# Designing a nanobody against a HicB-like antitoxin

The target was a bacterial protein containing a HicB-like antitoxin domain, of the kind found in toxin-antitoxin systems.

Target sequence: MNVCYPAKVSEDPAGGFCVQFIDLDEAFTEGDTFEEALFNAAEVLTLTLEGRLSEDMEVPEPSQGAKGVHYIAPDAKTQGVLLLRAARGDRSLADLARAMETSWPQAKRLEDPRHWPSLKTLDKAARVLGKRLVLSIE

Starting nanobody sequence: EVQLVESGGGLVQAGGSLRLSCAASGSDADFHLAGWYRQAPGKQRVVVASIGSRGGSYYSNSVKGRFTISRDNAKNTVYLQMNSLKPEDTAVYYCWLLKRGGLHYWGQGTQVTVSS

Structure prediction before any mutation:
Amino acid sequence: MNVCYPAKVSEDPAGGFCVQFIDLDEAFTEGDTFEEALFNAAEVLTLTLEGRLSEDMEVPEPSQGAKGVHYIAPDAKTQGVLLLRAARGDRSLADLARAMETSWPQAKRLEDPRHWPSLKTLDKAARVLGKRLVLSIE
Amino acid sequence: EVQLVESGGGLVQAGGSLRLSCAASGSDADFHLAGWYRQAPGKQRVVVASIGSRGGSYYSNSVKGRFTISRDNAKNTVYLQMNSLKPEDTAVYYCWLLKRGGLHYWGQGTQVTVSS
């Protein structure tokens, strides 16, 4: 699963840069420089995804193949939530809790967009779902 | 440290108008994005509107055409003009700011109640 969302970055004629995510209407920001605009975009993306996940709103998969975009990732805990939801697929949280030998509330916390789980816990969740946690820093 | 103080809430009849204000105190004026979220009773907090430092704005579909967000950078204040209010607009309205460097700040909330 891809956790990087495409955003259009445009230069403002008055100076600076504006950013709009194509999959998330409420996700936009700006910056005085290109680098600042991308940094702020990652922050706004995280906020937007946290909000949608907390409200049980639809979180669309990132669009692929769009031209003239920059792909931006949310923070690491939000990436974890997105990846675990995709890996869990059709399985219930109750099934995940049983496989992990933990309580339902503890399993649910892994999909809480404001909770920072340990690497050990993420690794265990991936293993019981038949997956391997693969980390990269780009 | 930045503190946000919301004002302008209250009780209003359906069809009426209110103007919310959010003043930032104890801070510099480096806010790139500012906005309003609301939380209705028994619901979670959702975005209402936001505005960038260059005037770009977003409105949720439920408020488009009725609400207008604006900012006064000289006063470090963000406004939400709410027209044609409906009972479903009843909520606690929270101001938020995204500061340079990615820090977020939330206000304490102001109650808006729209009677039918």

The site comprised a helical surface running from Asn40 to Glu55, a short strand from Phe28 to Glu30, and loop residues including Asp25, Glu26, Asp32, Met57 and Arg114. Residues are numbered sequentially along each chain, not by an antibody scheme. All structures and binding effects here were predicted by computation, and none was measured in a laboratory.

Each mutant was made from the running best and compared with it. At first this was the starting nanobody, which could not be placed on the target with confidence.

## The binder's CDR loops

It seemed that Gly52 to Phe, Arg54 to Leu and Tyr58 to Phe, placed together in CDR2, were unfavorable to predicted binding. They made the loop more hydrophobic and removed a positive charge. Neither design had a reliable pose, so no contact could be blamed, and the mutations were dropped.

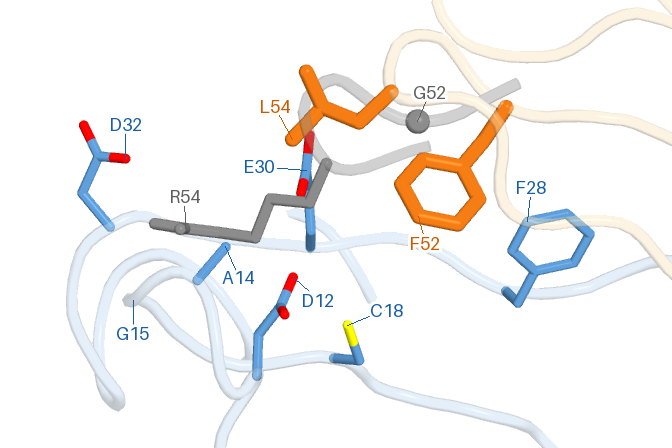
Arg54 to Leu and Gly52 to Phe near the target's Phe28, Glu30 and Asp32, with old side chains in gray, new ones in orange and target residues in blue. Throughout, dashed lines are the polar contacts of just the one model drawn; the text goes by what most predictions agree on, which may be fewer bonds.

For the binder carrying Gly52 to Thr in CDR2 and Leu98 to Ile in CDR3, the modelled association was on par with the running best. Both mutations introduced beta-branched side chains, but the placement stayed uncertain and neither was kept.

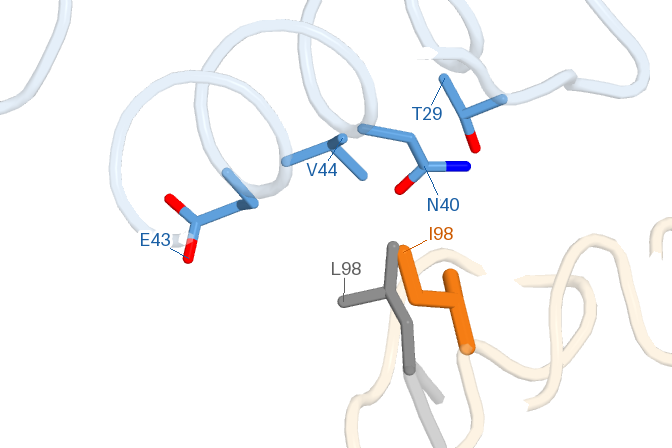
Leu98 to Ile, with the target's Thr29, Asn40, Glu43 and Val44.

Relative to the running best, the mutant combining Leu33 to Arg in CDR1 with Ile51 to Leu and Gly52 to Glu in CDR2 was predicted to bind worse. It added charges of both signs, but without a trustworthy pose their effects could not be traced. It was set aside.

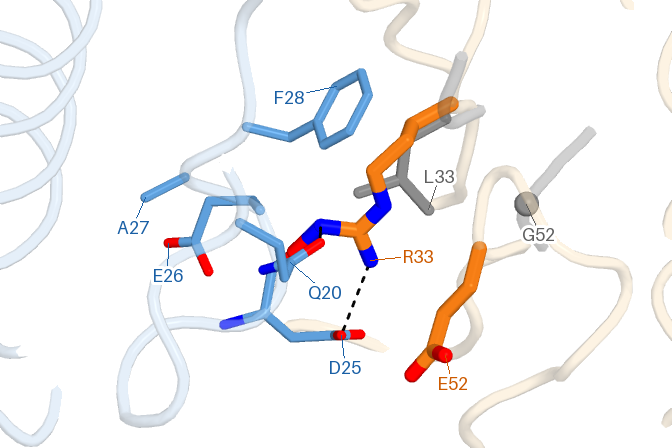
Leu33 to Arg and Gly52 to Glu near the target's Asp25, Glu26 and Phe28, with the old binder laid onto the new pose.

The His32 to Phe change in CDR1 seemed to do little to computed binding. Trading a polar ring for a nonpolar one left the pose unresolved, and His32 stayed.

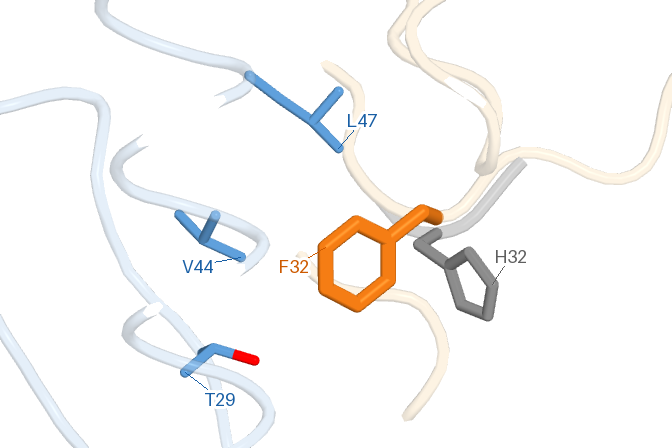
His32 to Phe near the target's Thr29, Val44 and Leu47, with the old binder laid onto the new pose.

Gly56 to Glu in CDR2 and Gly102 to Leu in CDR3, when placed in the running best, appeared unfavorable to modelled binding. Replacing glycines restricts the shapes a loop can adopt, although there were no dependable contacts to support that explanation. Both glycines were retained.

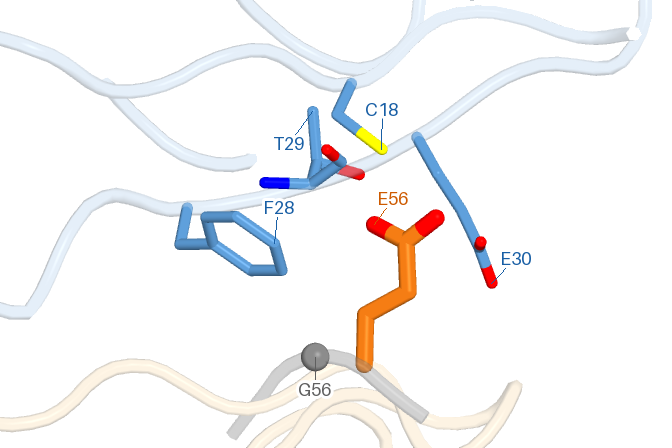
Gly56 to Glu, with the target's Cys18, Phe28, Thr29 and Glu30.

For the binder carrying Leu33 to Lys alone, the predicted association was disfavored relative to the running best. The pose was again uncertain, and the mutation was discarded. As with the earlier arginine mutant, a positive charge at this CDR1 position brought no benefit, despite the site's many acidic residues.

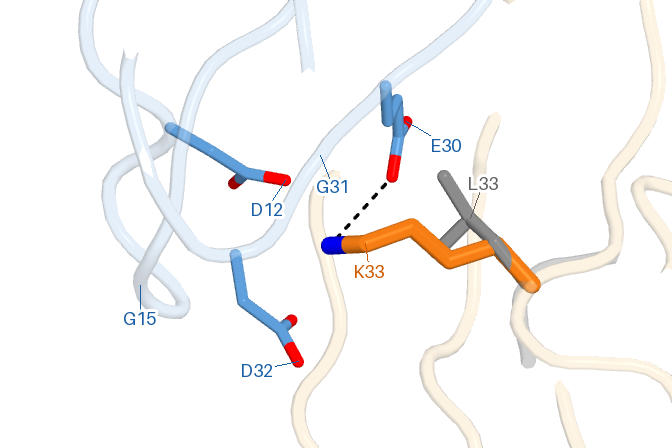
Leu33 to Lys near the target's Asp12, Glu30 and Asp32, with the old binder laid onto the new pose.

## The target's helix and strand

Compared with the running best, the His104 to Gln mutant in CDR3 was predicted to bind far better. The nanobody now took up a well-defined pose, with Gln104 resting against the target's helical Leu47. Glutamine's flexible chain can lie along a hydrophobic residue while leaving its amide free, which may have suited this spot better than a rigid ring. That contact alone hardly explained so large a gain, but the single mutation earned the credit, and this mutant became the running best.

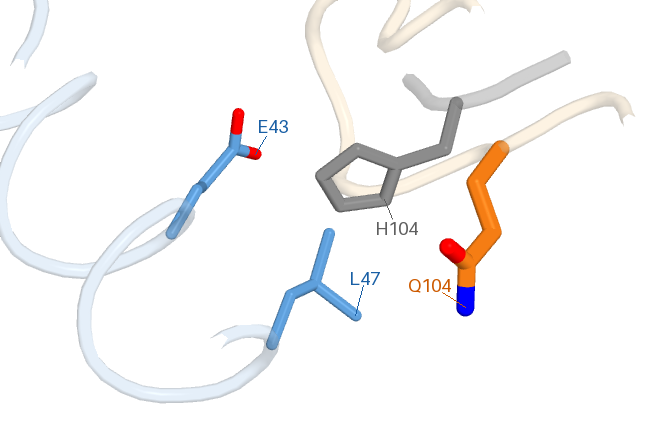
His104 to Gln, with the target's Glu43 and Leu47.

The paired CDR2 changes Ser50 to Asn and Arg54 to Asp seemed to hurt predicted binding badly. The binder's Arg54 had formed salt bridges with the target's Asp12 and Asp32, lain against Gly16 and Glu30, and made a backbone hydrogen bond with Glu30. Ser50 had only grazed the target's Phe28. The mutant lost its defined pose and was rejected. An aspartate among those carboxylates would plausibly be repelled, though Asn50 could have contributed too.

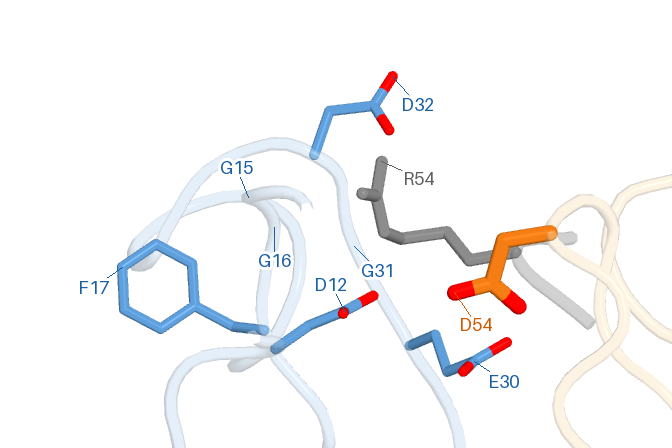
Arg54 to Asp near the target's Asp12, Glu30 and Asp32, with the mutant laid onto the earlier design's pose.

It seemed that Leu33 to Asn, Ser57 to Thr and Leu103 to Gly, one in each CDR, were together favorable to computed binding. Leu33 had leaned on the target's Phe28, whereas Asn33 hydrogen-bonded to the backbone of Glu26 and Phe28. A short amide is well suited to pairing with exposed backbone. Thr57 brushed Phe28 as the serine had, and Gly103 lightly touched the target's Leu47, where Leu103 had found no steady partner.

Elsewhere, the binder's His32 gave up a hydrogen bond to Thr29 and settled against the target's Glu43 and Val44. In the framework, Tyr37 gained a hydrogen bond to the target's Glu26, while Gln44 let go of Glu55. The gain could not be assigned to one mutation, and all three were carried forward.

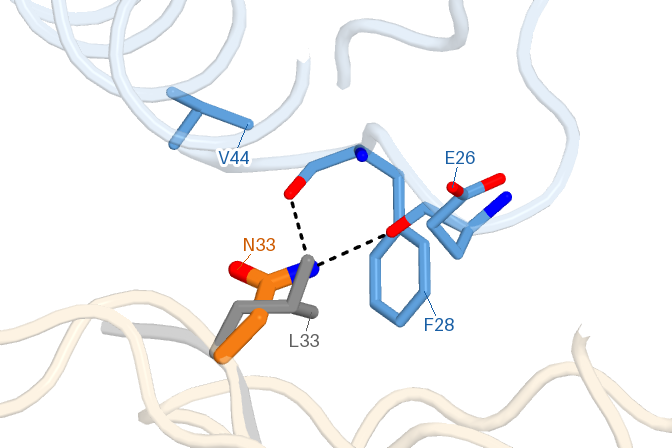
Leu33 to Asn near the target's Glu26, Phe28 and Val44, with the old binder laid onto the new pose.

For the binder carrying Asn33 to Trp, the modelled association was strongly disfavored relative to the running best. Asn33 had bonded to the target's backbone at Glu26 and Phe28, but with tryptophan no reliable pose remained. The bulky indole probably could neither fit there nor reproduce those bonds. Asn33 was kept.

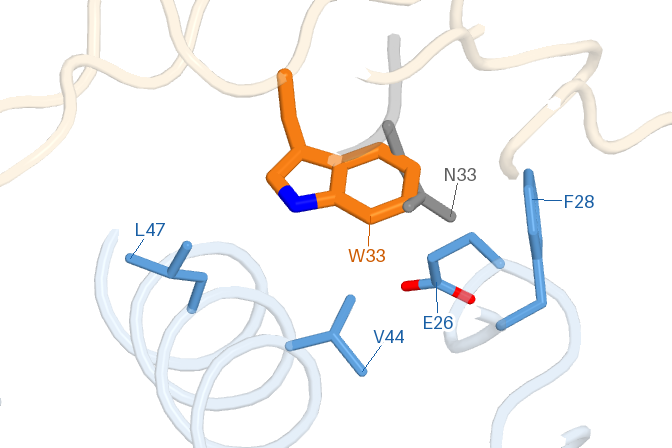
Asn33 to Trp, with the target's Glu26, Phe28, Val44 and Leu47.

## The target's charged patches

Relative to the running best, the mutant with Arg54 to Lys in CDR2 and Gly103 to Tyr in CDR3 was expected to bind better. Lys54 preserved the arginine's salt bridge with the target's Asp32 and its packing on Glu30, losing the contact with Gly31. Where Gly103 had only skimmed Leu47, Tyr103 lay against the target's Glu50 and Arg114, and neighboring Gln104 gained a backbone hydrogen bond with Glu50. An aromatic ring offers a broad face to long charged side chains, so tyrosine was the likelier source of the gain, though it was not tested alone. Both mutations entered the running best.

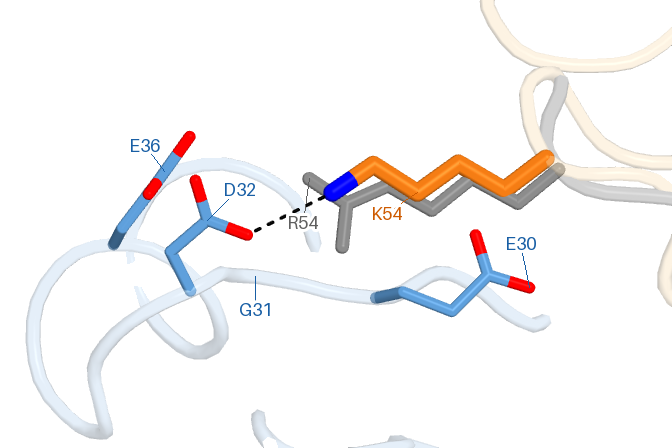
Arg54 to Lys, with the target's Glu30, Gly31, Asp32 and Glu36.

The CDR3 changes Gly102 to Ser and Tyr103 to Trp seemed to hurt computed binding severely. Trp103 still met the target's Glu50 and Arg114, and Ser102 kept the glycine's faint contact with Leu47, though not with Glu43. However, the binder's Gln104 lost its backbone bond with Glu50, and framework Trp106 lost its hydrogen bonds to the target's Gly51 backbone and Ser54. A larger ring or a less flexible turn may have displaced this stretch of the binder. Neither mutation was kept.

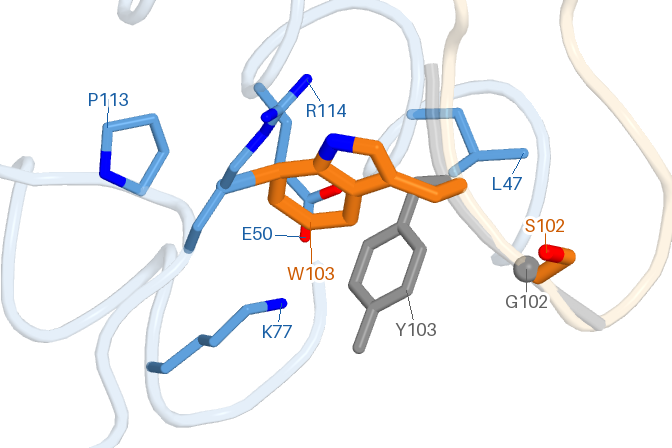
Tyr103 to Trp and Gly102 to Ser, with the target's Leu47, Glu50 and Arg114.

Ser50 to Gly, when placed in CDR2 of the running best, appeared highly unfavorable to predicted binding. By now the binder's Ser50 was hydrogen-bonded to the target's Glu26 backbone and nestled against Glu26 and Phe28. Glycine retained only a glancing contact with Phe28.

The effects spread to CDR3, where Tyr103 left the target's Glu50 and Arg114, and Gln104 lost its backbone bond with Glu50. New contacts from the binder's His32 to Thr29, Asn33 to Phe28 and Gly102 to Glu43 did not compensate. The small hydroxyl side chain apparently helped position the whole binder, and Ser50 stayed.

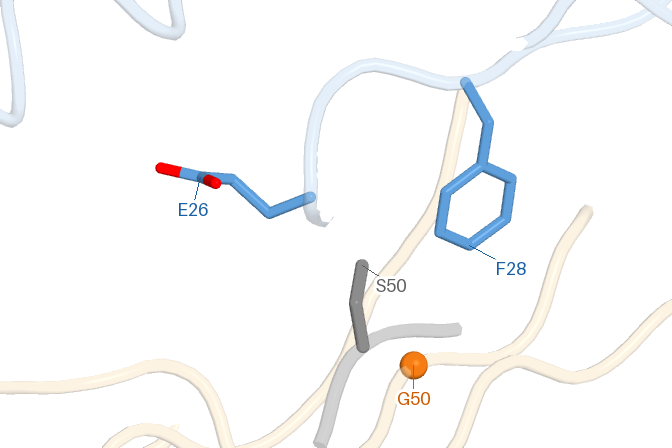
Ser50 to Gly, with the target's Glu26 and Phe28.

For the binder carrying Thr57 to Met in CDR2 and Tyr103 to Leu in CDR3, the computed association was heavily disfavored, and the nanobody adopted a different pose. Met57, like the threonine, scarcely reached the target's Phe28. Leu103 gave up the packing on Glu50 and Arg114 and found no lasting partner, echoing the original leucine there. This suggested that hydrophobicity alone could not replace the ring, although the methionine may have shared the blame. The mutant was dropped.

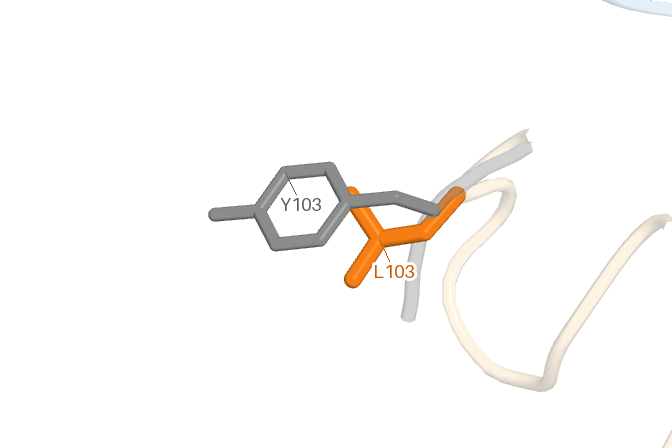
Tyr103 to Leu, with the old binder laid onto the new pose and no target residue near enough to draw.

Relative to the running best, the mutant combining Ser53 to Thr in CDR2 with Lys99 to Arg and Tyr103 to His in CDR3 was predicted to bind about the same. Thr53 turned a slight contact with the target's Glu30 into a hydrogen bond, while Arg99 brushed Leu47 just as lysine had. His103 kept the packing on Glu50 and Arg114 and added a hydrogen bond to Glu50. A polar ring seemed acceptable here, but the extra bonds brought no clear net gain, and the running best stood.

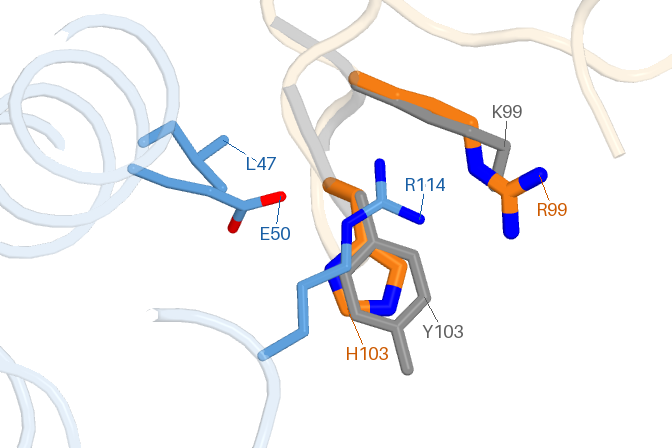
Tyr103 to His and Lys99 to Arg, with the target's Leu47, Glu50 and Arg114.

## The whole interface

The best design overall differed from the start by Leu33 to Asn, Arg54 to Lys, Ser57 to Thr, Leu103 to Tyr and His104 to Gln. It had a confidently modelled interface and was predicted to bind far better than the starting nanobody.

Final nanobody sequence: EVQLVESGGGLVQAGGSLRLSCAASGSDADFHNAGWYRQAPGKQRVVVASIGSKGGTYYSNSVKGRFTISRDNAKNTVYLQMNSLKPEDTAVYYCWLLKRGGYQYWGQGTQVTVSS

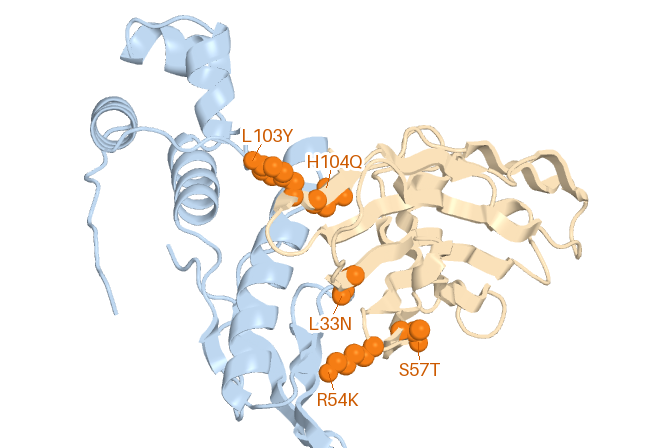
The final complex, with the target in pale blue, the binder in pale orange and side chains that differ from the start as orange spheres.

Along the target's Glu26 to Phe28 backbone, the predictions favored small hydrogen-bonding side chains, namely the binder's Asn33 and Ser50. Beside the target's Glu30 and Asp32, they favored a positive charge at binder position 54. On the helical side, they favored Gln104 against the target's Leu47 and a single polar ring, tyrosine or possibly histidine, at binder position 103 against Glu50 and Arg114.

Unchanged binder residues completed the interface. His32 met the target's Asn40, Glu43 and Val44, Tyr58 bonded to Asp25, and Leu98 packed on Leu47. From the framework, Tyr37 bonded to the target's Glu26, Arg45 formed a salt bridge with Glu55, and Trp106 held Gly51 and Ser54.

The predictions argued against tryptophan or a long basic side chain at binder position 33, and against removing the side chain at 50. Less certainly, because these mutations came with others, they disfavored losing the positive charge at 54, replacing Gly102, or putting leucine or tryptophan at 103.